# Mutations in a nanobody against a Vagococcus transaldolase family protein

The nanobody covered a mostly helical surface of a transaldolase family protein from Vagococcus, where aromatic and aliphatic side chains lay among charged ones. All structures were computed, and each change in binding reflects how a structure prediction model rated that variant's interface, with nothing measured.

Target, possibly one domain of the protein: MASIKQSHPETSLLATAIYSAEQMYLAALAGCQYIAPYVNRMQVAGIDPYEEIHLARTFIDQKDLTAQIMGASFKNTRQIKKSYQAGAHVTTVAPDVLKQMSTQTIVEQAIAQFEKDSRSLS

Starting nanobody, the first baseline: QVQLQESGGGLVQAGGSLRLSCAASGSILSIFQTDWDRQAPGKQRELVATIFSSGLTVYADSVKGRFTISRDNAKNTVYLQMNSLKPEDTAVYYCNALITLSRFNHNRYWGQGTQVTVSS

Modelled complex:
């Protein structure tokens, strides 16, 4: 079920729990600045999230709408990459997925960064 | 090649009715949405009504209750029934549709426009 939340005091609206391009279009018409398709949840529900994102990006660009597609609900980094390929403008990433991204990078840089991060994480 | 053909425009007295048609032809996998926009002389084009593949409809406040958008899936045709017409409804009406040609291949197509003139 789609919902609209105000993420900034005066101007920004966020549409969350988006499962279709239709919902993204309605949110964009309502003036939402960010529209959050729930990518993994869409896939689990048998919906092709990348097709929906691509369709939504197409009408946003064609109608000169200011809304941005903010991919959400990721299980893994592959879903993030596919969301950008489909036309998402930005993504929101849970902390555990961020750690997966860090540990899959260059080992030497990851070790150095780990030492810095482990001092600040507790 | 996908084409949209509008019809049904014309001159009508205030209080009268018109029915606009938008017929889609060509190689089409699906139609996601069809819009009617209008543009009066010296004004910006504005959305009048939308119908989605789901059947959901959206109307501009200025036409709500007077205009009805509908679809005949068998004919790939969308209609705009315009009742209780007012002089301020005078404009060129444009049909436009977001059409899926194949996966990840979506394009918006526009008709040529049809003139609606409402005399007082």
């Amino acid at each position: 079920m789609a919902s609209i939340k105000q993420s900034h005091p005066e101007t920004s609206l966020l549409a969350t729990a988006i499962y279709s391009a239709e919902q993204m279009y309605l949110a964009a018409l309502a003036g939402c600045q960010y529209i959050a398709p729930y990518v993994n949840r869409m896939q689990v529900a048998g919906i092709d999230p990348y097709e929906e994102i691509h369709l939504a990006r197409t009408f946003i660009d064609q109608k000169d709408l200011t809304a941005q597609i903010m991919g959400a609900s990721f299980k893994n980094t592959r879903q993030i990459k596919k969301s950008y390929q489909a036309g998402a403008h930005v993504t929101t990433v849970a902390p555990d997925v961020l750690k997966q991204m860090s540990t899959q990078t260059i080992v030497e840089q990851a070790i150095a960064q780990f030492e810095k991060d482990s001092r600040s994480l507790s | 090649q996908v084409q949209l053909q509008e019809s049904g425009g014309g001159l009508v007295q205030a209080g009268g009715s018109l029915r606009l048609s938008c017929a889609a032809s060509g190689s089409i996998l699906s139609i996601f949405q069809t819009d009617w926009d209008r543009q009066a002389p010296g004004k910006q084009r504005e959305l009048v009504a939308t119908i989605f593949s789901s059947g959901l409809t959206v109307y501009a406040d200025s036409v709500k209750g007077r205009f009805t958008i509908s679809r005949d899936n068998a004919k790939n045709t969308v209609y705009l029934q315009m009742n209780s017409l007012k002089p301020e409804d005078t404009a060129v009406y444009y049909c436009n549709a977001l059409i899926t040609l194949s996966r990840f291949n979506h394009n918006r197509y526009w008709g040529q426009g049809t003139q609606v003139t409402v005399s007082s």

Numbering is sequential along each chain and follows no antibody scheme.

1. F104Q replaced a CDR3 phenylalanine that rested against target Tyr50, Glu51 and His54, with a backbone hydrogen bond to Glu51. The variant ranked lower than the baseline. Gln104 kept its hold on Glu51 but lost the packing with Tyr50 and His54, suggesting that a polar amide was a poor partner for those rings.

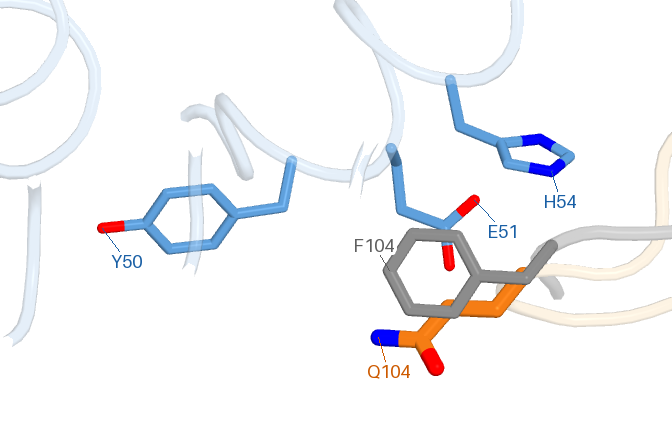
F104Q beside target Tyr50, Glu51 and His54, with the old side chain gray, the new one orange and the target residues blue. Only one of the repeated predictions is pictured each time, with dashes for its possible hydrogen bonds; some don't hold up in repeat predictions, and the text doesn't count them.

2. H106P removed a CDR3 histidine that hydrogen-bonded to target Glu51 and leaned on His54 and Leu55. It scored far below the baseline, and no reliable pose emerged. Proline cannot supply the imidazole's hydrogen bond, and its restricted backbone may also have distorted the loop.

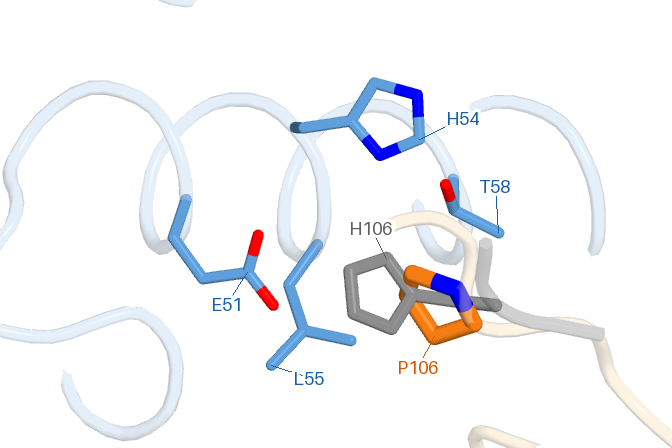
H106P laid onto the baseline pose, with target Glu51, His54, Leu55 and Thr58.

3. N96W put tryptophan at the base of CDR3, where asparagine had hydrogen-bonded to target Lys63. The mutation was predicted to be strongly deleterious, and the nanobody's placement became uncertain. The indole offered no comparable acceptor for the lysine and was probably too bulky for the site.

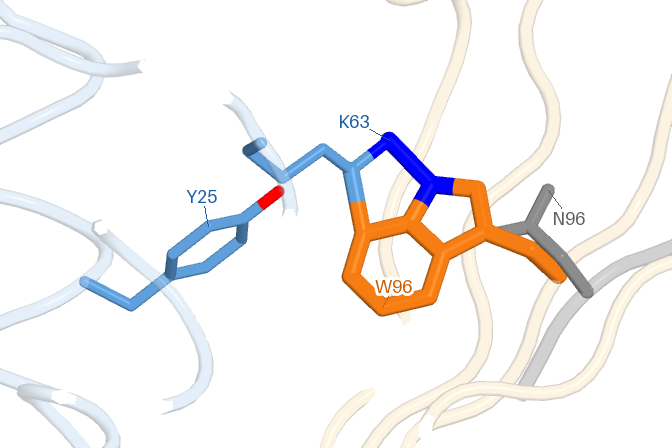
N96W with target Tyr25 and Lys63.

4. F104Y added a hydroxyl to the CDR3 ring that lay against target Tyr50, Glu51 and His54. The modelled interface deteriorated. Tyr104 retained the Tyr50 and Glu51 contacts, including the backbone hydrogen bond, but no longer packed against His54. Together with the glutamine result, this suggested that added polarity was unwelcome here, even on an aromatic ring.

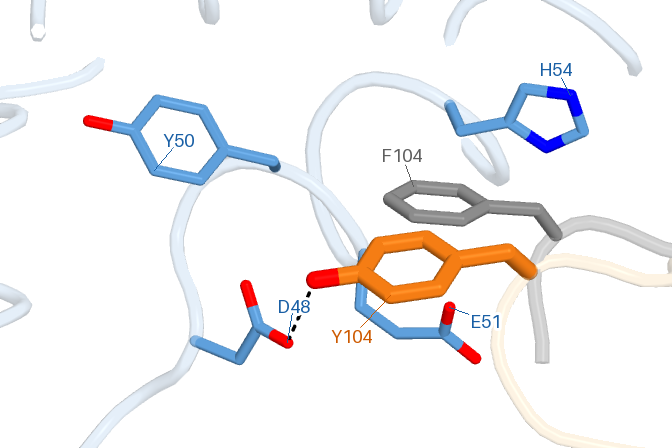
F104Y with target Asp48, Tyr50, Glu51 and His54.

5. F32S shortened a CDR1 residue whose ring touched target Ala21, Glu22, Leu55 and Phe59. The variant was predicted to bind far worse and could not be placed with confidence. Phenylalanine had bridged two helical segments of the target, and a small, polar serine presumably left that largely hydrophobic patch uncovered.

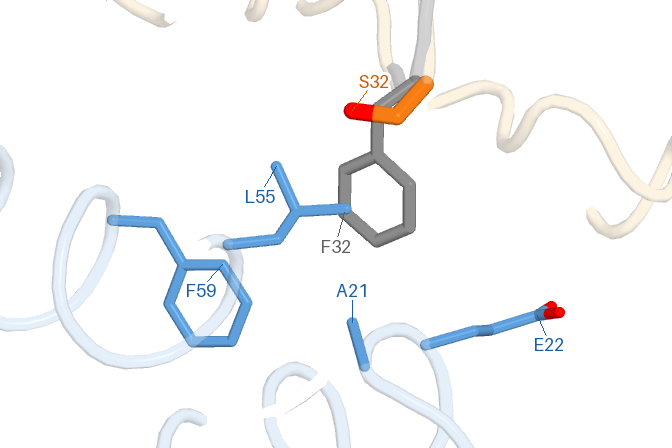
F32S laid onto the baseline pose, with target Ala21, Glu22, Leu55 and Phe59.

6. N107K introduced a positive charge at a CDR3 position that only grazed target Gln62. It ranked higher and became the baseline. Lys107 made the same marginal contact, so the contacts did not explain the gain.

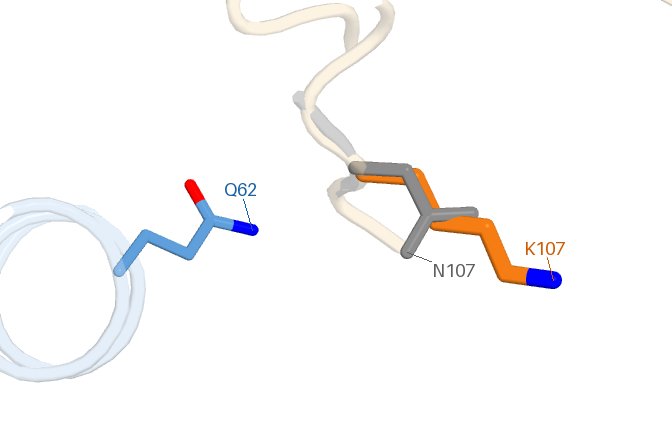
N107K with target Gln62.

7. R103D reversed the charge of a CDR3 arginine that formed a salt bridge with Asp48, in a target loop. This design ranked far lower, with no dependable binding geometry. The likely cause was that an attraction had given way to repulsion near target Asp48 and Glu51.

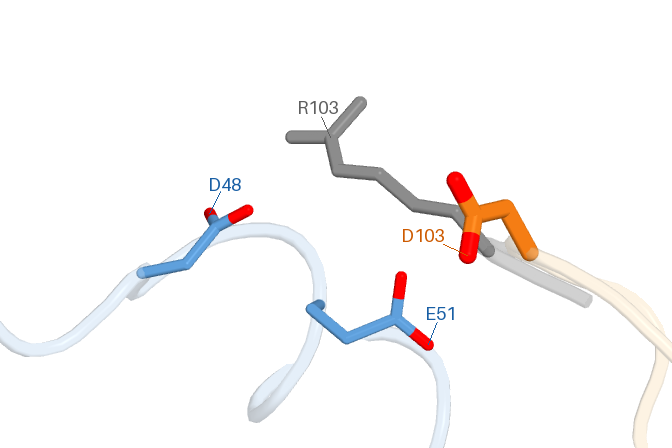
R103D with target Asp48 and Glu51.

8. Q33L replaced a CDR1 glutamine that both packed against target Tyr25 and hydrogen-bonded to it. The mutation was predicted to be neutral and was not carried forward. Leu33 preserved the packing alone, so either the hydrogen bond contributed little or the more hydrophobic contact made up for it.

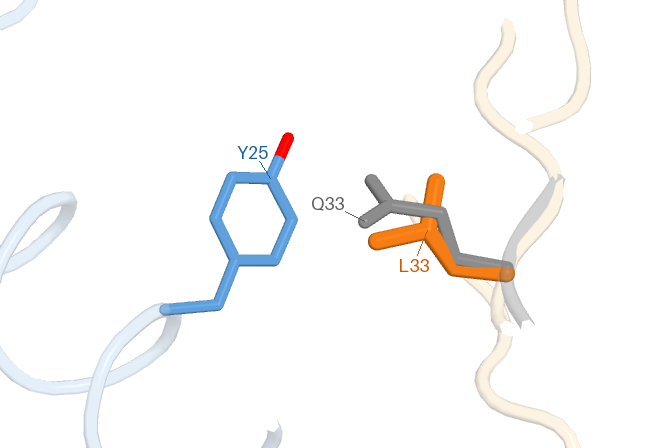
Q33L beside target Tyr25, with the old binder laid onto the new pose.

9. K107G removed the newly introduced lysine side chain, at a position that merely brushed target Gln62. The modelled interface deteriorated sharply. The local contact stayed marginal, but elsewhere the nanobody lost the hydrogen bonds from Asp35 to target Tyr25 and from Asn96 to target Lys63, as well as the packing of Leu47 against target Leu29. Glycine may have loosened CDR3 enough to disturb how the whole domain sat.

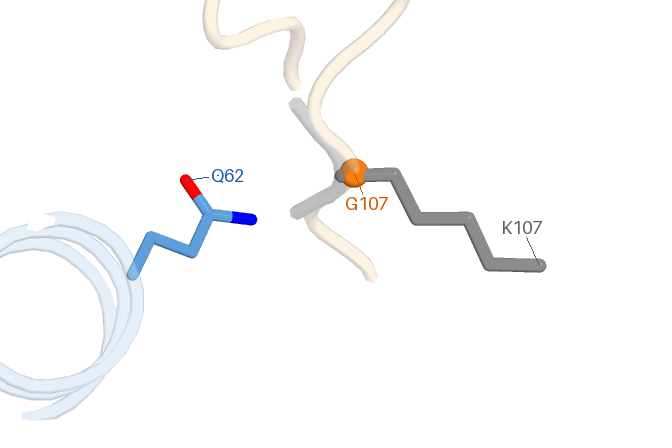
K107G with target Gln62.

10. R103N substituted a neutral amide for the arginine paired with target Asp48. It scored below the baseline. Asn103 formed no salt bridge and only skimmed target Glu51. The penalty was smaller than with aspartate, consistent with losing an attraction without adding a repulsion.

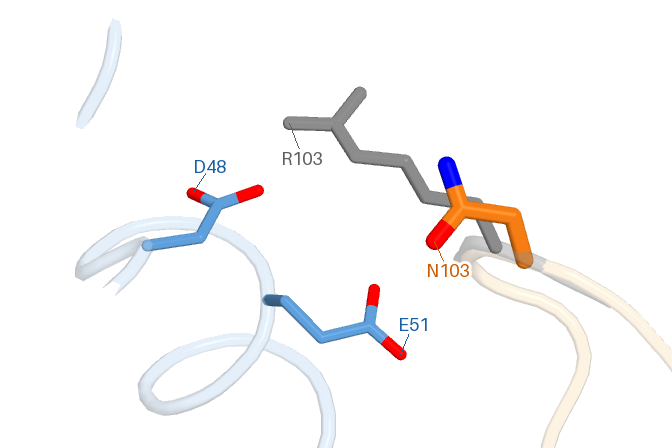
R103N with target Asp48 and Glu51.

11. S54D changed a CDR2 serine that hydrogen-bonded to target Glu22. Predicted binding was much worse, and no trustworthy pose was found. A hydroxyl can donate a hydrogen bond to glutamate, whereas a second carboxylate probably repelled it.

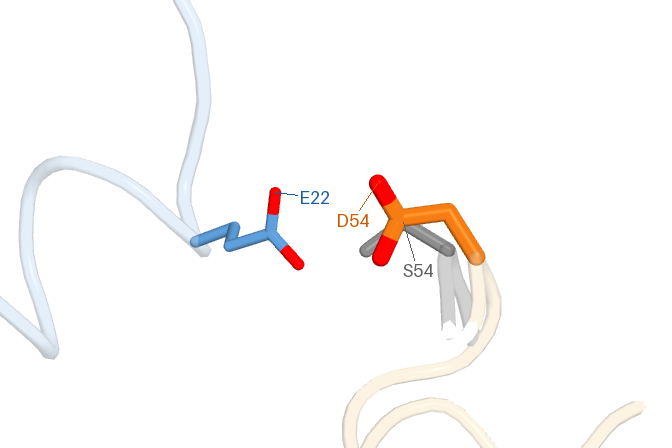
S54D laid onto the baseline pose, with target Glu22.

12. D35K reversed the charge of a CDR1 aspartate that hydrogen-bonded to target Tyr25 and formed a salt bridge with Lys63. The variant ranked lower. The nanobody adopted a different pose, in which Lys35 had no consistent partner on the target. Repulsion from target Lys63 may have driven the shift.

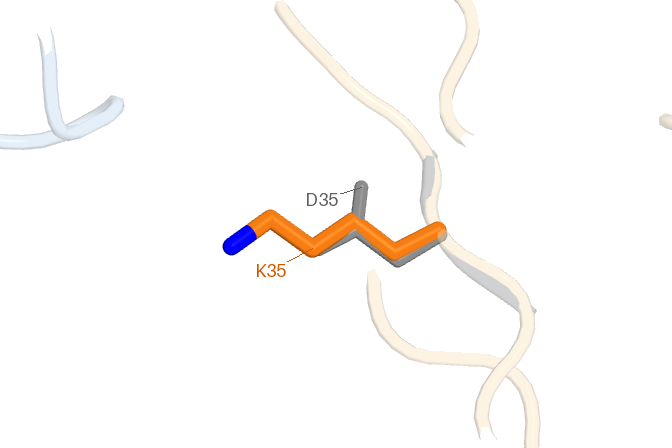
D35K with the old binder laid onto the new pose and no target residue close enough to draw.

13. D35Y exchanged the same aspartate, the partner of target Tyr25 and Lys63, for an aromatic residue. The result scored far below the baseline, and its pose was uncertain. Tyrosine could not form the salt bridge, and its ring may have crowded the site as well.

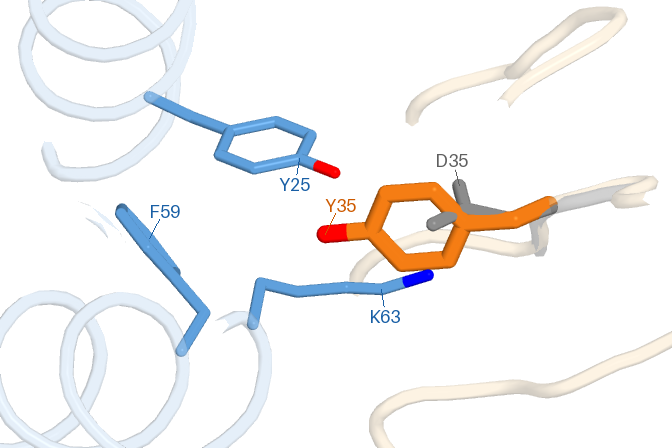
D35Y laid onto the baseline pose, with target Tyr25, Phe59 and Lys63.

14. D35I placed a branched hydrophobic side chain where the carboxylate had linked target Tyr25 and Lys63. It was predicted to be highly deleterious. Ile35 made no lasting target contact, and nanobody Asp37 and Asn96 both lost their interactions with Lys63, although His106 gained a hydrogen bond to target His54. With basic, aromatic and aliphatic replacements all ranking lower, Asp35 appeared to hold together a polar network around the target lysine.

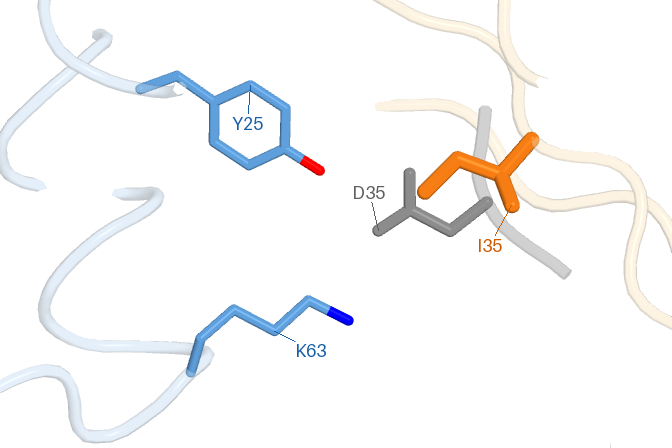
D35I with target Tyr25 and Lys63.

15. R108I replaced a CDR3 arginine that hydrogen-bonded to target Gln62 and, in the starting model, lay against both Gln62 and Lys63. The modelled interface improved, making N107K/R108I the baseline. Ile108 packed against target Phe59, Gln62 and Lys63, with a backbone hydrogen bond to Gln62. Nanobody Leu98 and His106 gained packing with target Thr58, and Asp35 with target Tyr25, while Gln33 lost its hydrogen bond to that tyrosine. The benefit probably came from removing a positive charge beside Lys63 and adding hydrophobic contact, though this trial could not separate the two.

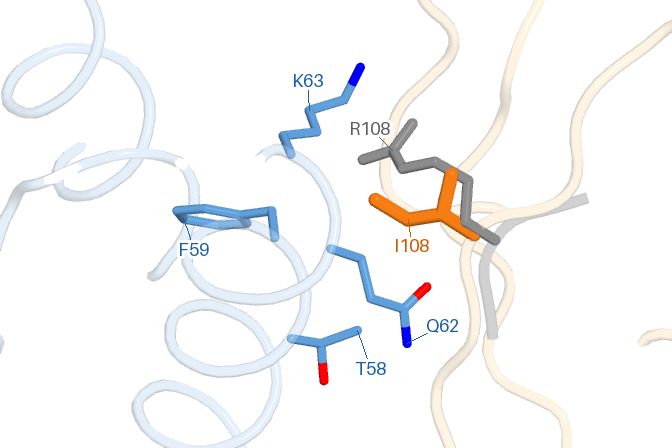
R108I with target Thr58, Phe59, Gln62 and Lys63.

16. F104L put an aliphatic side chain in place of the ring that contacted target Tyr50, Glu51 and His54. The variant scored above the baseline and was kept. Leu104 packed against Tyr50 and His54 and made backbone hydrogen bonds to both Glu51 and His54, while nanobody His106 also gained a hydrogen bond to His54. Unlike glutamine and tyrosine, which were tested on the starting design, leucine preserved the His54 packing. Being nonpolar but smaller than phenylalanine, it may have let the loop settle closer to the helix.

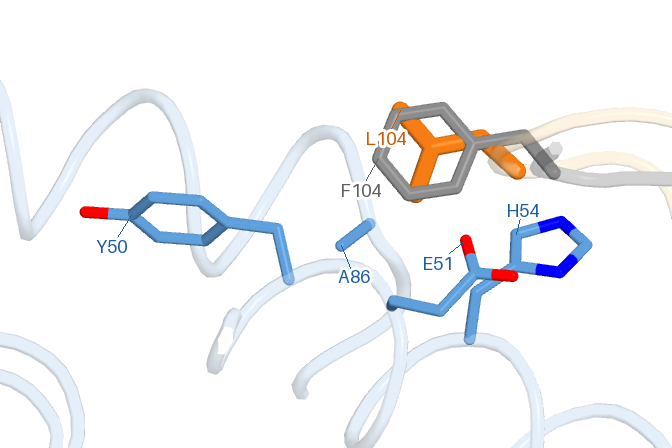
F104L with target Tyr50, Glu51, His54 and Ala86.

The best design carried F104L/N107K/R108I. It ranked far higher than the start, and its interface was predicted with confidence.

Final nanobody: QVQLQESGGGLVQAGGSLRLSCAASGSILSIFQTDWDRQAPGKQRELVATIFSSGLTVYADSVKGRFTISRDNAKNTVYLQMNSLKPEDTAVYYCNALITLSRLNHKIYWGQGTQVTVSS

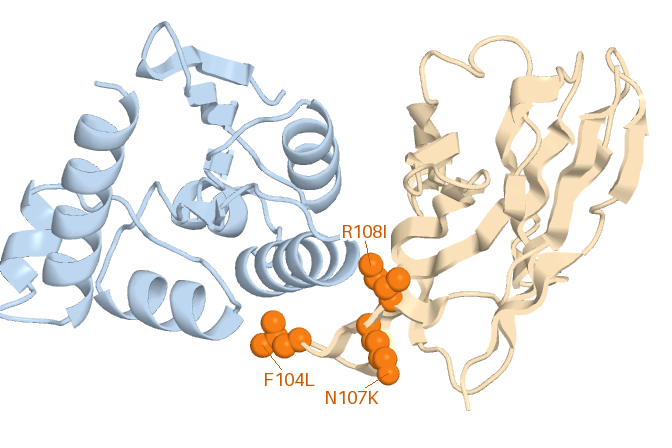
The final complex, with the target pale blue, the nanobody pale orange and the side chains of F104L/N107K/R108I as orange spheres.

The predictions favored a binder that covered the target's helices with nonpolar side chains: Phe32 against target Ala21, Leu55 and Phe59, Leu104 against Tyr50 and His54, and Ile108 against Phe59, Gln62 and Lys63. Nanobody Leu47, Phe52, Val58 and Leu98 extended this packing but were never varied. Position 33 accepted either glutamine or leucine against target Tyr25.

They also favored a complementary partner for each charge. Nanobody Asp35, Asp37 and Asn96 surrounded target Lys63, while Arg103, Ser54 and His106 met target Asp48, Glu22 and Glu51, respectively. Lysine was preferred at nanobody position 107 despite having almost no contact. By these predictions, the binder should avoid like charges facing the target's, loss of the charges at 35 and 103, a small polar residue at 32, bulk at 96, polar groups at 104, proline at 106 and glycine at 107.